Substitutions in a minibinder against a Rosistilla arrestin-like domain

Target, an arrestin-like N-terminal domain-containing protein from Rosistilla: MISIQLDREEGVYAPGDLLECNWRIGRIGLDEIQSVEASVLWYTEGKGDEDFSVHHFVRVSGEQLRKLGDSYQHSLVTALPMSPLTYDGQLLRIRWCVRLRIFLPNENDTVWQQPFFLGYADSDA

Starting binder, 65 residues: DEDEELIRAFKRALRREFMDDNNVEDIKVDEFDEEERRVKFIIRFPNSDTKLFFTVDLDDFEEEE

Structure prediction before any mutation:
Amino acid sequence: MISIQLDREEGVYAPGDLLECNWRIGRIGLDEIQSVEASVLWYTEGKGDEDFSVHHFVRVSGEQLRKLGDSYQHSLVTALPMSPLTYDGQLLRIRWCVRLRIFLPNENDTVWQQPFFLGYADSDA
Amino acid sequence: DEDEELIRAFKRALRREFMDDNNVEDIKVDEFDEEERRVKFIIRFPNSDTKLFFTVDLDDFEEEE
């Protein structure tokens, strides 16, 4: 079992905010995991080819995962950039997420995603 | 020249979408493959070195109203 949680329940951030993400990997499968990468990234949807970019990532080795055990909460913390913002157009859409990639033997990696919003969602000032 | 007009129309449609959200500094054509009719745009954002590459077939263009 894999869990990913953002420090904000609604997952809404402004440019420059700190984002903290915690994840935990359950007991089953820890012995086989070679490494885990947690990445903060954006990617595009819509017309045209997908583009993407990794803003920040951390990697935890399988040895470290096993040493810390299945009750340990792993974390990633980063300041979010000024751009690009989350965008929902018809030609082009820009999505932000935290992506957890688990590397297993024989190229059997798995991917989990937790989307979040980056932009100015509140302008009541 | 017809391709050039389509490219300009596509660029204008992209700019129009982003202007509603005010998040684009510049859109430039980086490459145009005349044989494949594929155009690559570079989109840049304010106060950032970030570049977004938007590569499309001109044949897929539908202008937004």

The target site combines strand residues W42, T44, D51, L92 and I94 with loop stretches at 47–49 and 81–91. The binder meets it mainly with its first helix, two loops and third strand. All structures and binding outcomes here are computed, not measured. Each candidate is built on and compared with the reference, the best design so far.

Introducing N22L, N47D and V56I is predicted to raise binding. Loop residue 22, previously without a steady partner, now lies against target Y87 and I94, plausibly because leucine suits that greasy surface. On the third strand, I56 reaches target K47 as well as G48, while binder D47 makes no lasting contact. All three substitutions enter the reference.

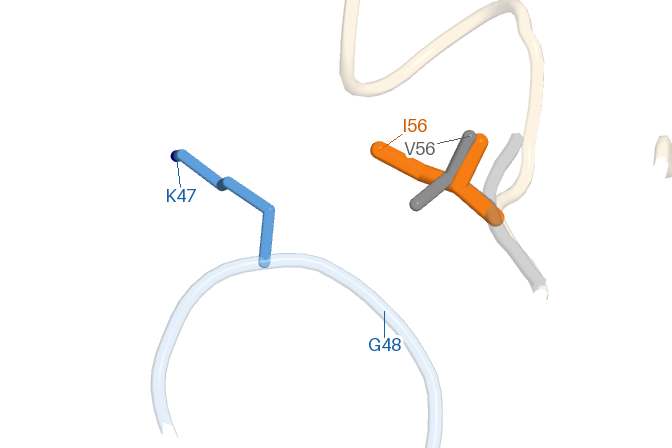
V56I beside target K47 and G48, with the old side chain gray, the new one orange and target residues blue. Throughout, dashed lines are the polar contacts of just the one model drawn; the text follows the consensus of the predictions, so the two can differ.

Predicted consequence of L22V, F45W and T55S: weakened binding. The shorter valine keeps target Y87 but loses I94. Loop residue W45 picks up I94, apparently without compensating, and S55 retains the backbone pairing with target D49.

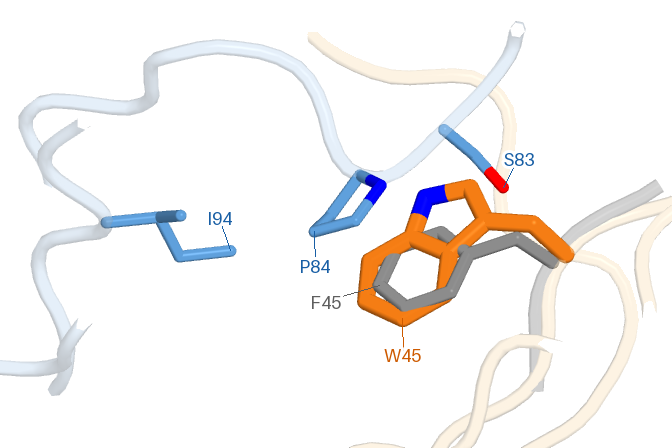
F45W with target S83, P84 and I94.

With E17T, F53G and T55R, binding is expected to fall far below the reference. E17, on the first helix, hydrogen-bonds to the backbone of target Q90, L91 and L92; threonine, probably too short, touches only Y87. G53 keeps its backbone bond to target D51 but loses the packing, and R55 still pairs with D49.

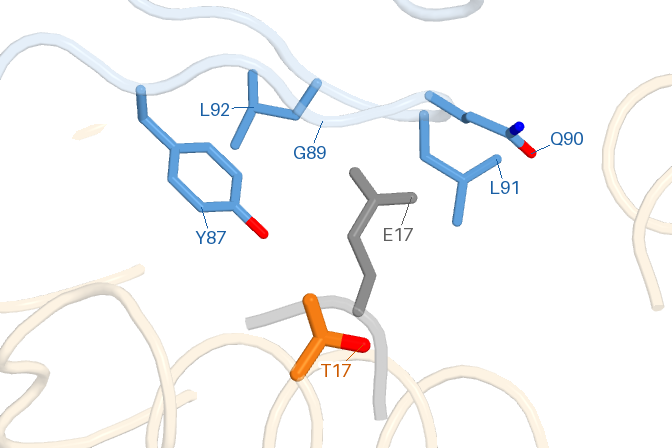
E17T with target Y87 and G89 through L92.

Introducing F10Q, L14M and R38D lowers predicted binding. Helix residues F10 and L14 cover target L91, whereas glutamine lets go and methionine only grazes it. On the second strand, reversing the charge at 38 removes a salt bridge to target D49.

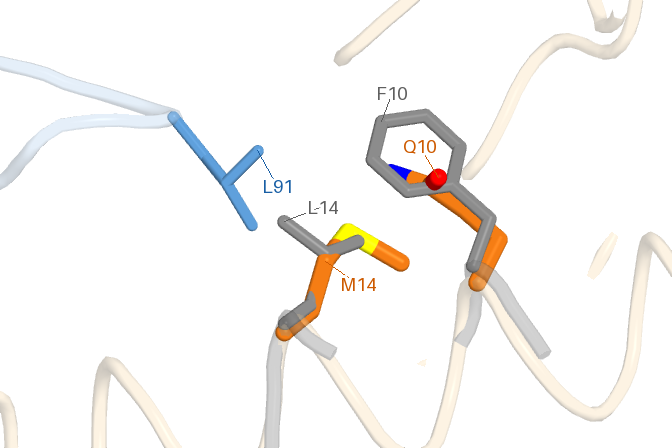
L14M and F10Q with target L91.

Modelled consequence of E17S, F45Y and F54Y: greatly weakened binding. Serine bonds to target Y87 but gives up glutamate's hold on the 90–92 backbone, a likely cost. Y45 keeps the old contacts, and Y54 adds bonds to the backbone of target K47 and L91 without rescuing the candidate.

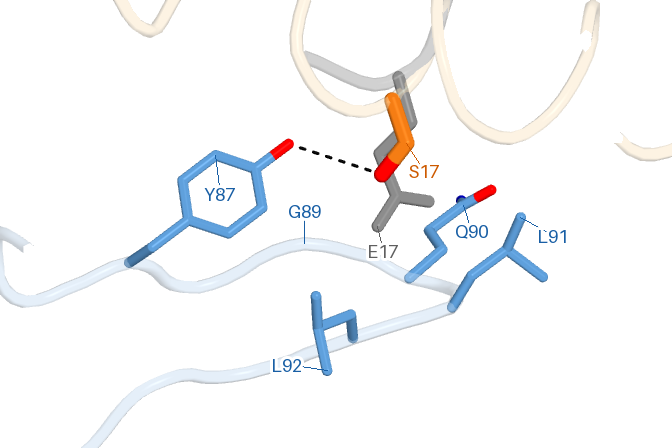
E17S with target Y87 and G89 through L92.

For the E17W, I43D and T50Y variant, binding is expected to decrease sharply. No reliable complex emerges, so explanations are tentative. Tryptophan cannot accept hydrogen bonds as glutamate does, aspartate charges a hydrophobic strand position near target L92, and tyrosine adds bulk beside target P84.

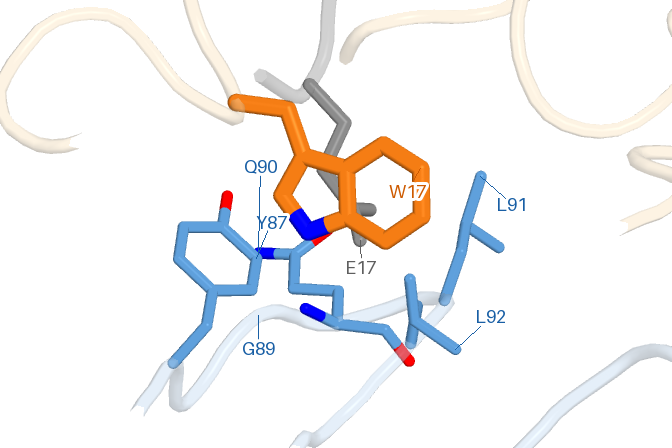
E17W with target Y87 and G89 through L92.

Introducing F53Y, F54I and E64L is predicted to leave binding about intact. Y53 meets target D51 as phenylalanine does, I54 keeps target L92 but leaves G48, and L64, on the second helix, gains target K47. Gains and losses may cancel; the reference stays unchanged.

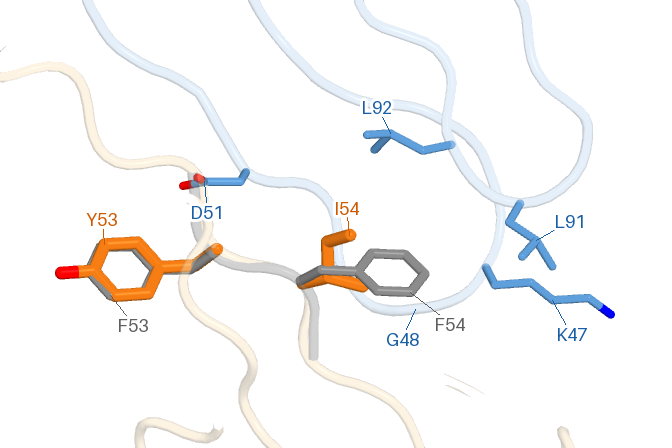
F54I and F53Y with target K47, G48, D51, L91 and L92.

Computed consequence of D21E, F45Q and I56L: much weaker binding. The binder cannot be placed with confidence. Losing the F45 ring against target S83 and P84 may matter, but so may the altered shapes beside target Y87 and K47.

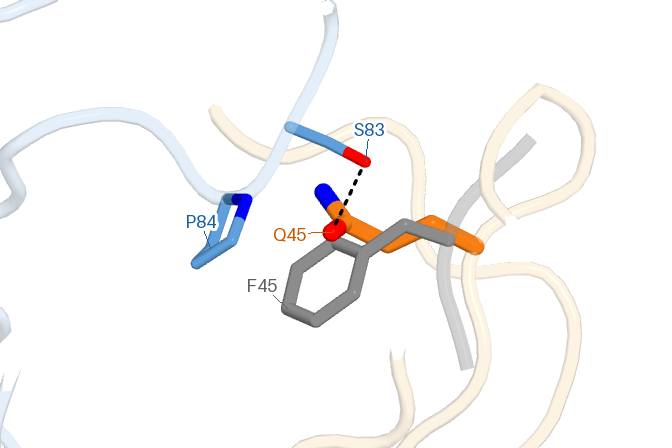
F45Q with target S83 and P84.

Once I43S, F53M and T55R are considered, expected binding drops steeply. Again the placement is uncertain. Serine at 43 may undermine the binder's own core, while the other substitutions alter the strand that pairs with target D49 and D51.

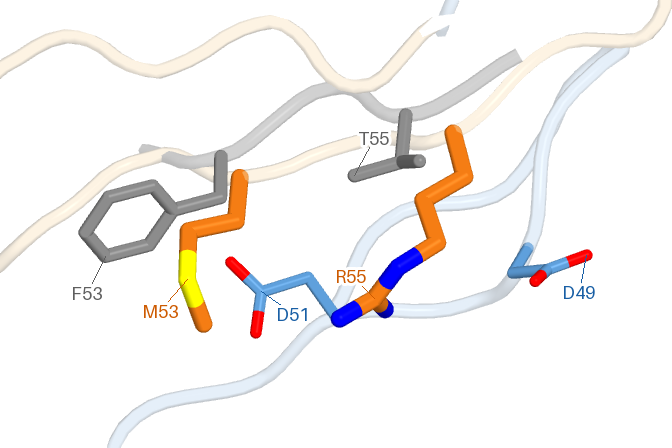
T55R and F53M with target D49 and D51.

Introducing F18Y, I43K and K51Q lowers predicted binding greatly. On the first helix, Y18 adds bonds to the backbone of target G89 and L92, but binder E17 and L52 both lose contact with L92. Q51 remains marginal, and K43 loses its faint contact, perhaps because charge fits poorly there.

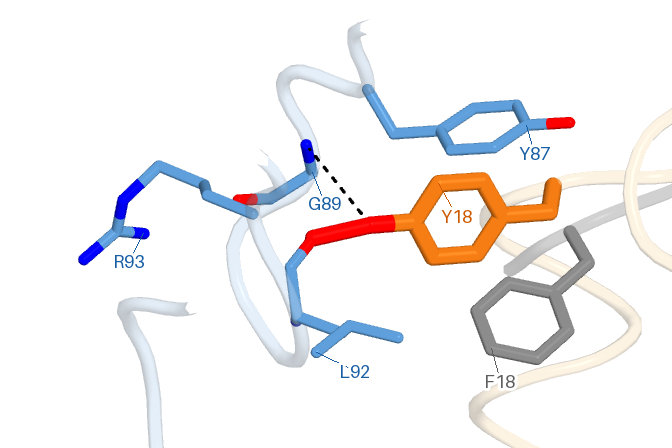
F18Y with target Y87, G89, L92 and R93.

Predicted consequence of E17S, F45E and S48A: severely weakened binding. The model finds no dependable arrangement. The substitutions remove the groups that bond to the target's 90–92 backbone, cover its P84 and bond to its S83, respectively.

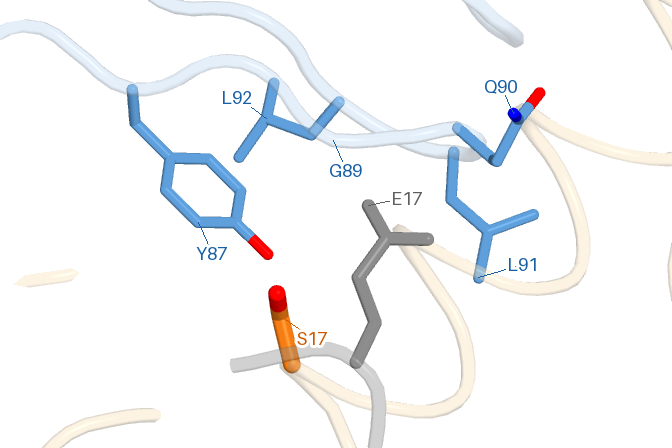
E17S with target Y87 and G89 through L92, the variant laid onto the earlier design's pose.

With L14Y, E17R and F18D, binding is expected to decrease relative to the reference. Y14 moves from target L91 to Y87, and R17 touches L91 without glutamate's hydrogen bonds. D18 bonds to the backbone of target Q90, perhaps a partial replacement, but abandons the hydrophobic contact with Y87 and L92.

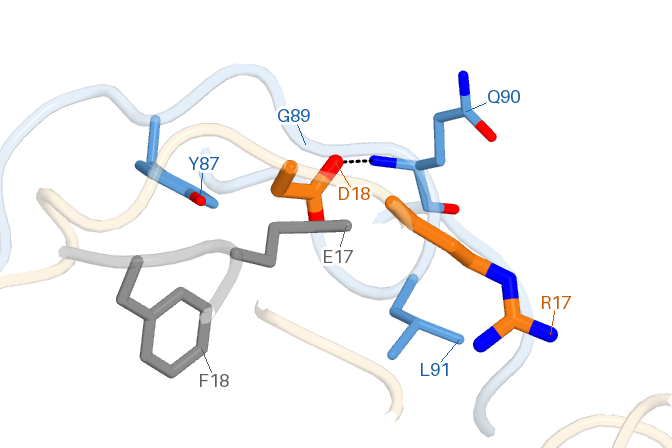
E17R and F18D with target Y87, G89, Q90 and L91, the old binder laid onto the new pose.

Introducing F18I, S48D and E64L is predicted to raise binding. I18 keeps target Y87 and L92 with a smaller side chain, and nearby binder D21 gains a hydrogen bond to Y87. D48 only brushes target S83, where serine forms a bond, and L64 skims target K47 and L91. The contacts do not clearly explain the gain. This candidate becomes the reference.

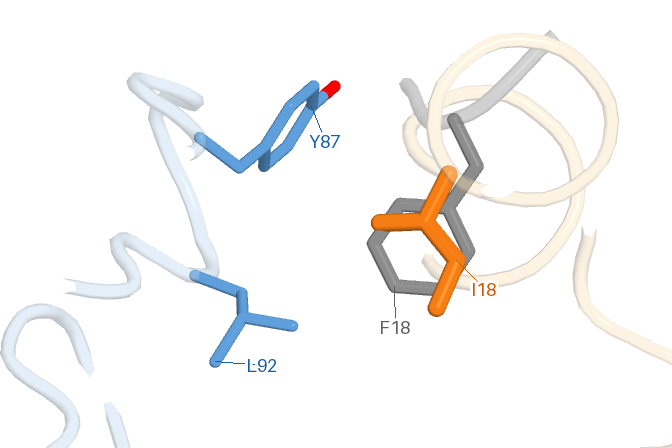
F18I with target Y87 and L92.

Modelled consequence of L52S, F53Q and I56A: far weaker binding. On the third strand, L52 nestles among target W42, T44, L92 and I94; small, polar serine retains only W42. Q53 loses the backbone bond to target D51, A56 contributes little, and the binder shifts, suggesting a lost anchor.

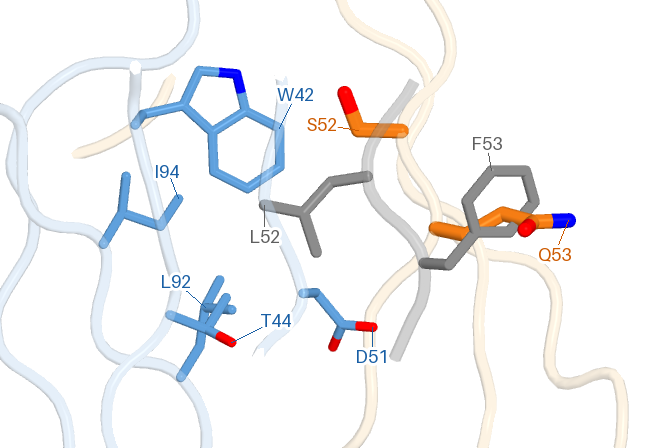
L52S and F53Q with target W42, T44, D51, L92 and I94.

For the A13M, F54I and F61I variant, binding is expected to increase. M13 only grazes target L91, I61 has no steady partner, and I54 touches the target less than phenylalanine does. The benefit may be indirect, since binder T50 now engages target S83 and P84 and I56 regains target G48. All three substitutions carry forward.

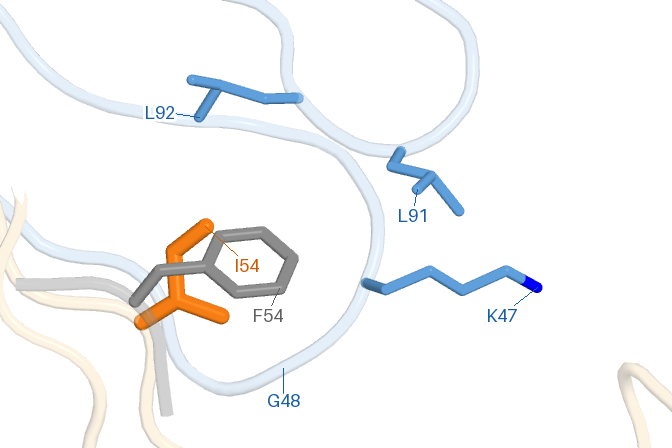
F54I with target K47, G48, L91 and L92.

Introducing D47N, L52F and F53H lowers predicted binding sharply. F52 loses target I94, suggesting that shape matters here as well as greasiness. H53 keeps only the backbone bond to target D51, and N47 releases target M82, which aspartate touches in this reference.

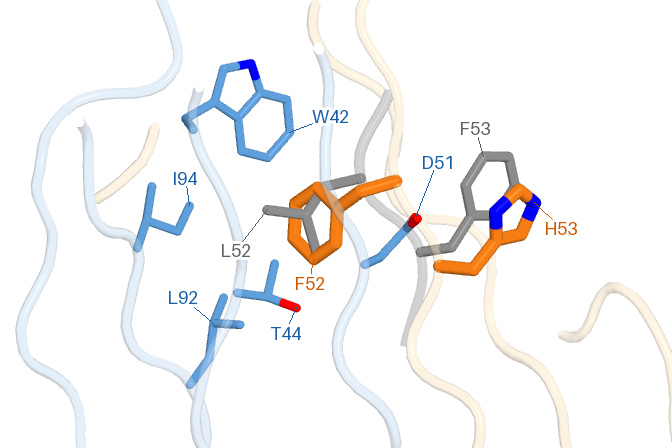
L52F and F53H with target W42, T44, D51, L92 and I94.

Computed consequence of F10Y, R38H and D48S: greatly weakened binding. Y10 loosens its contact with target L91, and the shorter, largely neutral H38 loses the salt bridge to target D49. S48 bonds to target S83, as D48 now does, making the other two likelier causes.

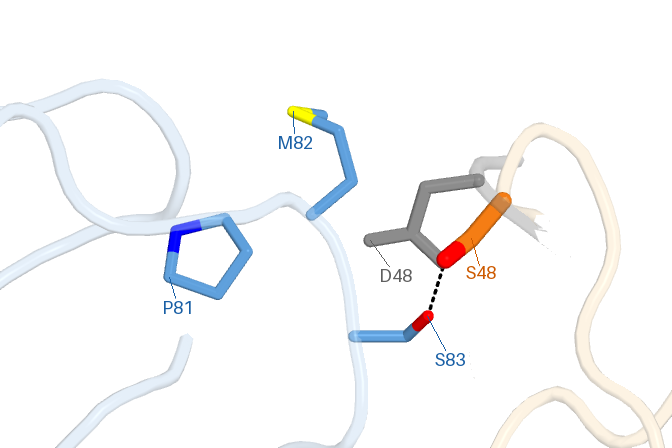
D48S with target P81, M82 and S83.

Once E17K, L52V and F53H are considered, expected binding falls far below the reference. Lysine, a hydrogen-bond donor, cannot reproduce glutamate's backbone bonds. V52 touches target W42 and P84 but loses T44, L92 and I94. An extra bond from H53 to target D51 does not make up the difference.

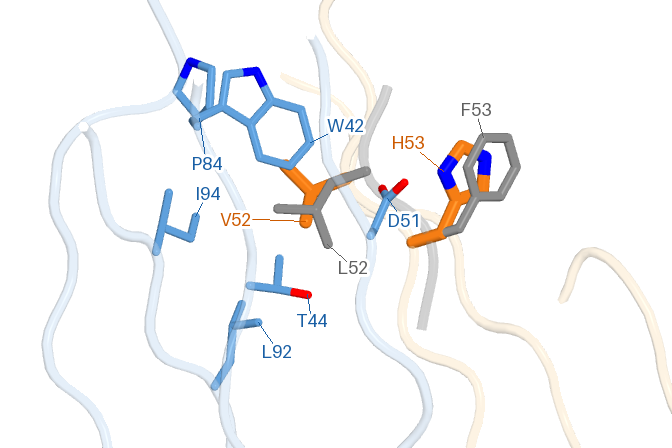
L52V and F53H with target W42, T44, D51, P84, L92 and I94.

Introducing L22I, F45Y and I56M is predicted to lower binding. Isoleucine at 22, like valine, misses target I94, suggesting that branching near the backbone limits its reach. Y45 preserves the contacts with target S83 and P84, while M56 sits more loosely against target K47 and G48.

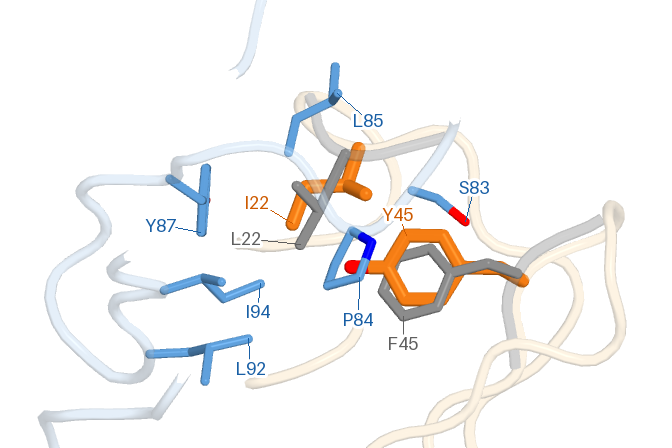
F45Y and L22I with target S83, P84, L85, Y87, L92 and I94.

The best design carries A13M, F18I, N22L, N47D, S48D, F54I, V56I, F61I and E64L. It has a confidently modelled interface and is predicted to bind far better than the start.

Final binder: DEDEELIRAFKRMLRREIMDDLNVEDIKVDEFDEEERRVKFIIRFPDDDTKLFITIDLDDIEELE

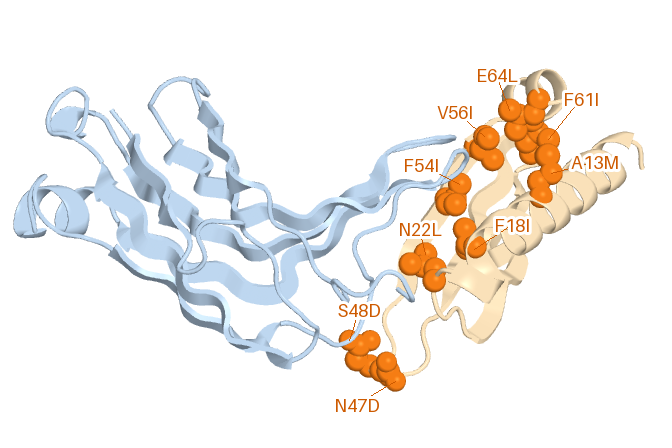
The final complex, with the target pale blue, the binder pale orange and side chains that differ from the start as orange spheres.

Because substitutions arrive in groups, individual preferences remain inferences. The predictions favor glutamate at binder position 17 to grip the backbone of target Q90 through L92, surrounded by hydrophobic side chains: F10 and L14 over target L91, I18 against Y87 and L92, and L22 spanning Y87 and I94. They favor leucine at 52 among target W42, T44, L92 and I94, followed by a strand whose positions 53 and 55 bond through the backbone to target D51 and D49. Phenylalanine or tyrosine appears to suit 53, and isoleucine 56. Binder R38 supplies the charge opposite target D49, while F45, D48 and T50 hold the target's S83–P84 loop.

The predictions disfavor replacing E17, R38, F45 or L52, putting valine or isoleucine at 22, and making 43 polar. Added hydrogen bonds do not appear to repay the loss of these contacts.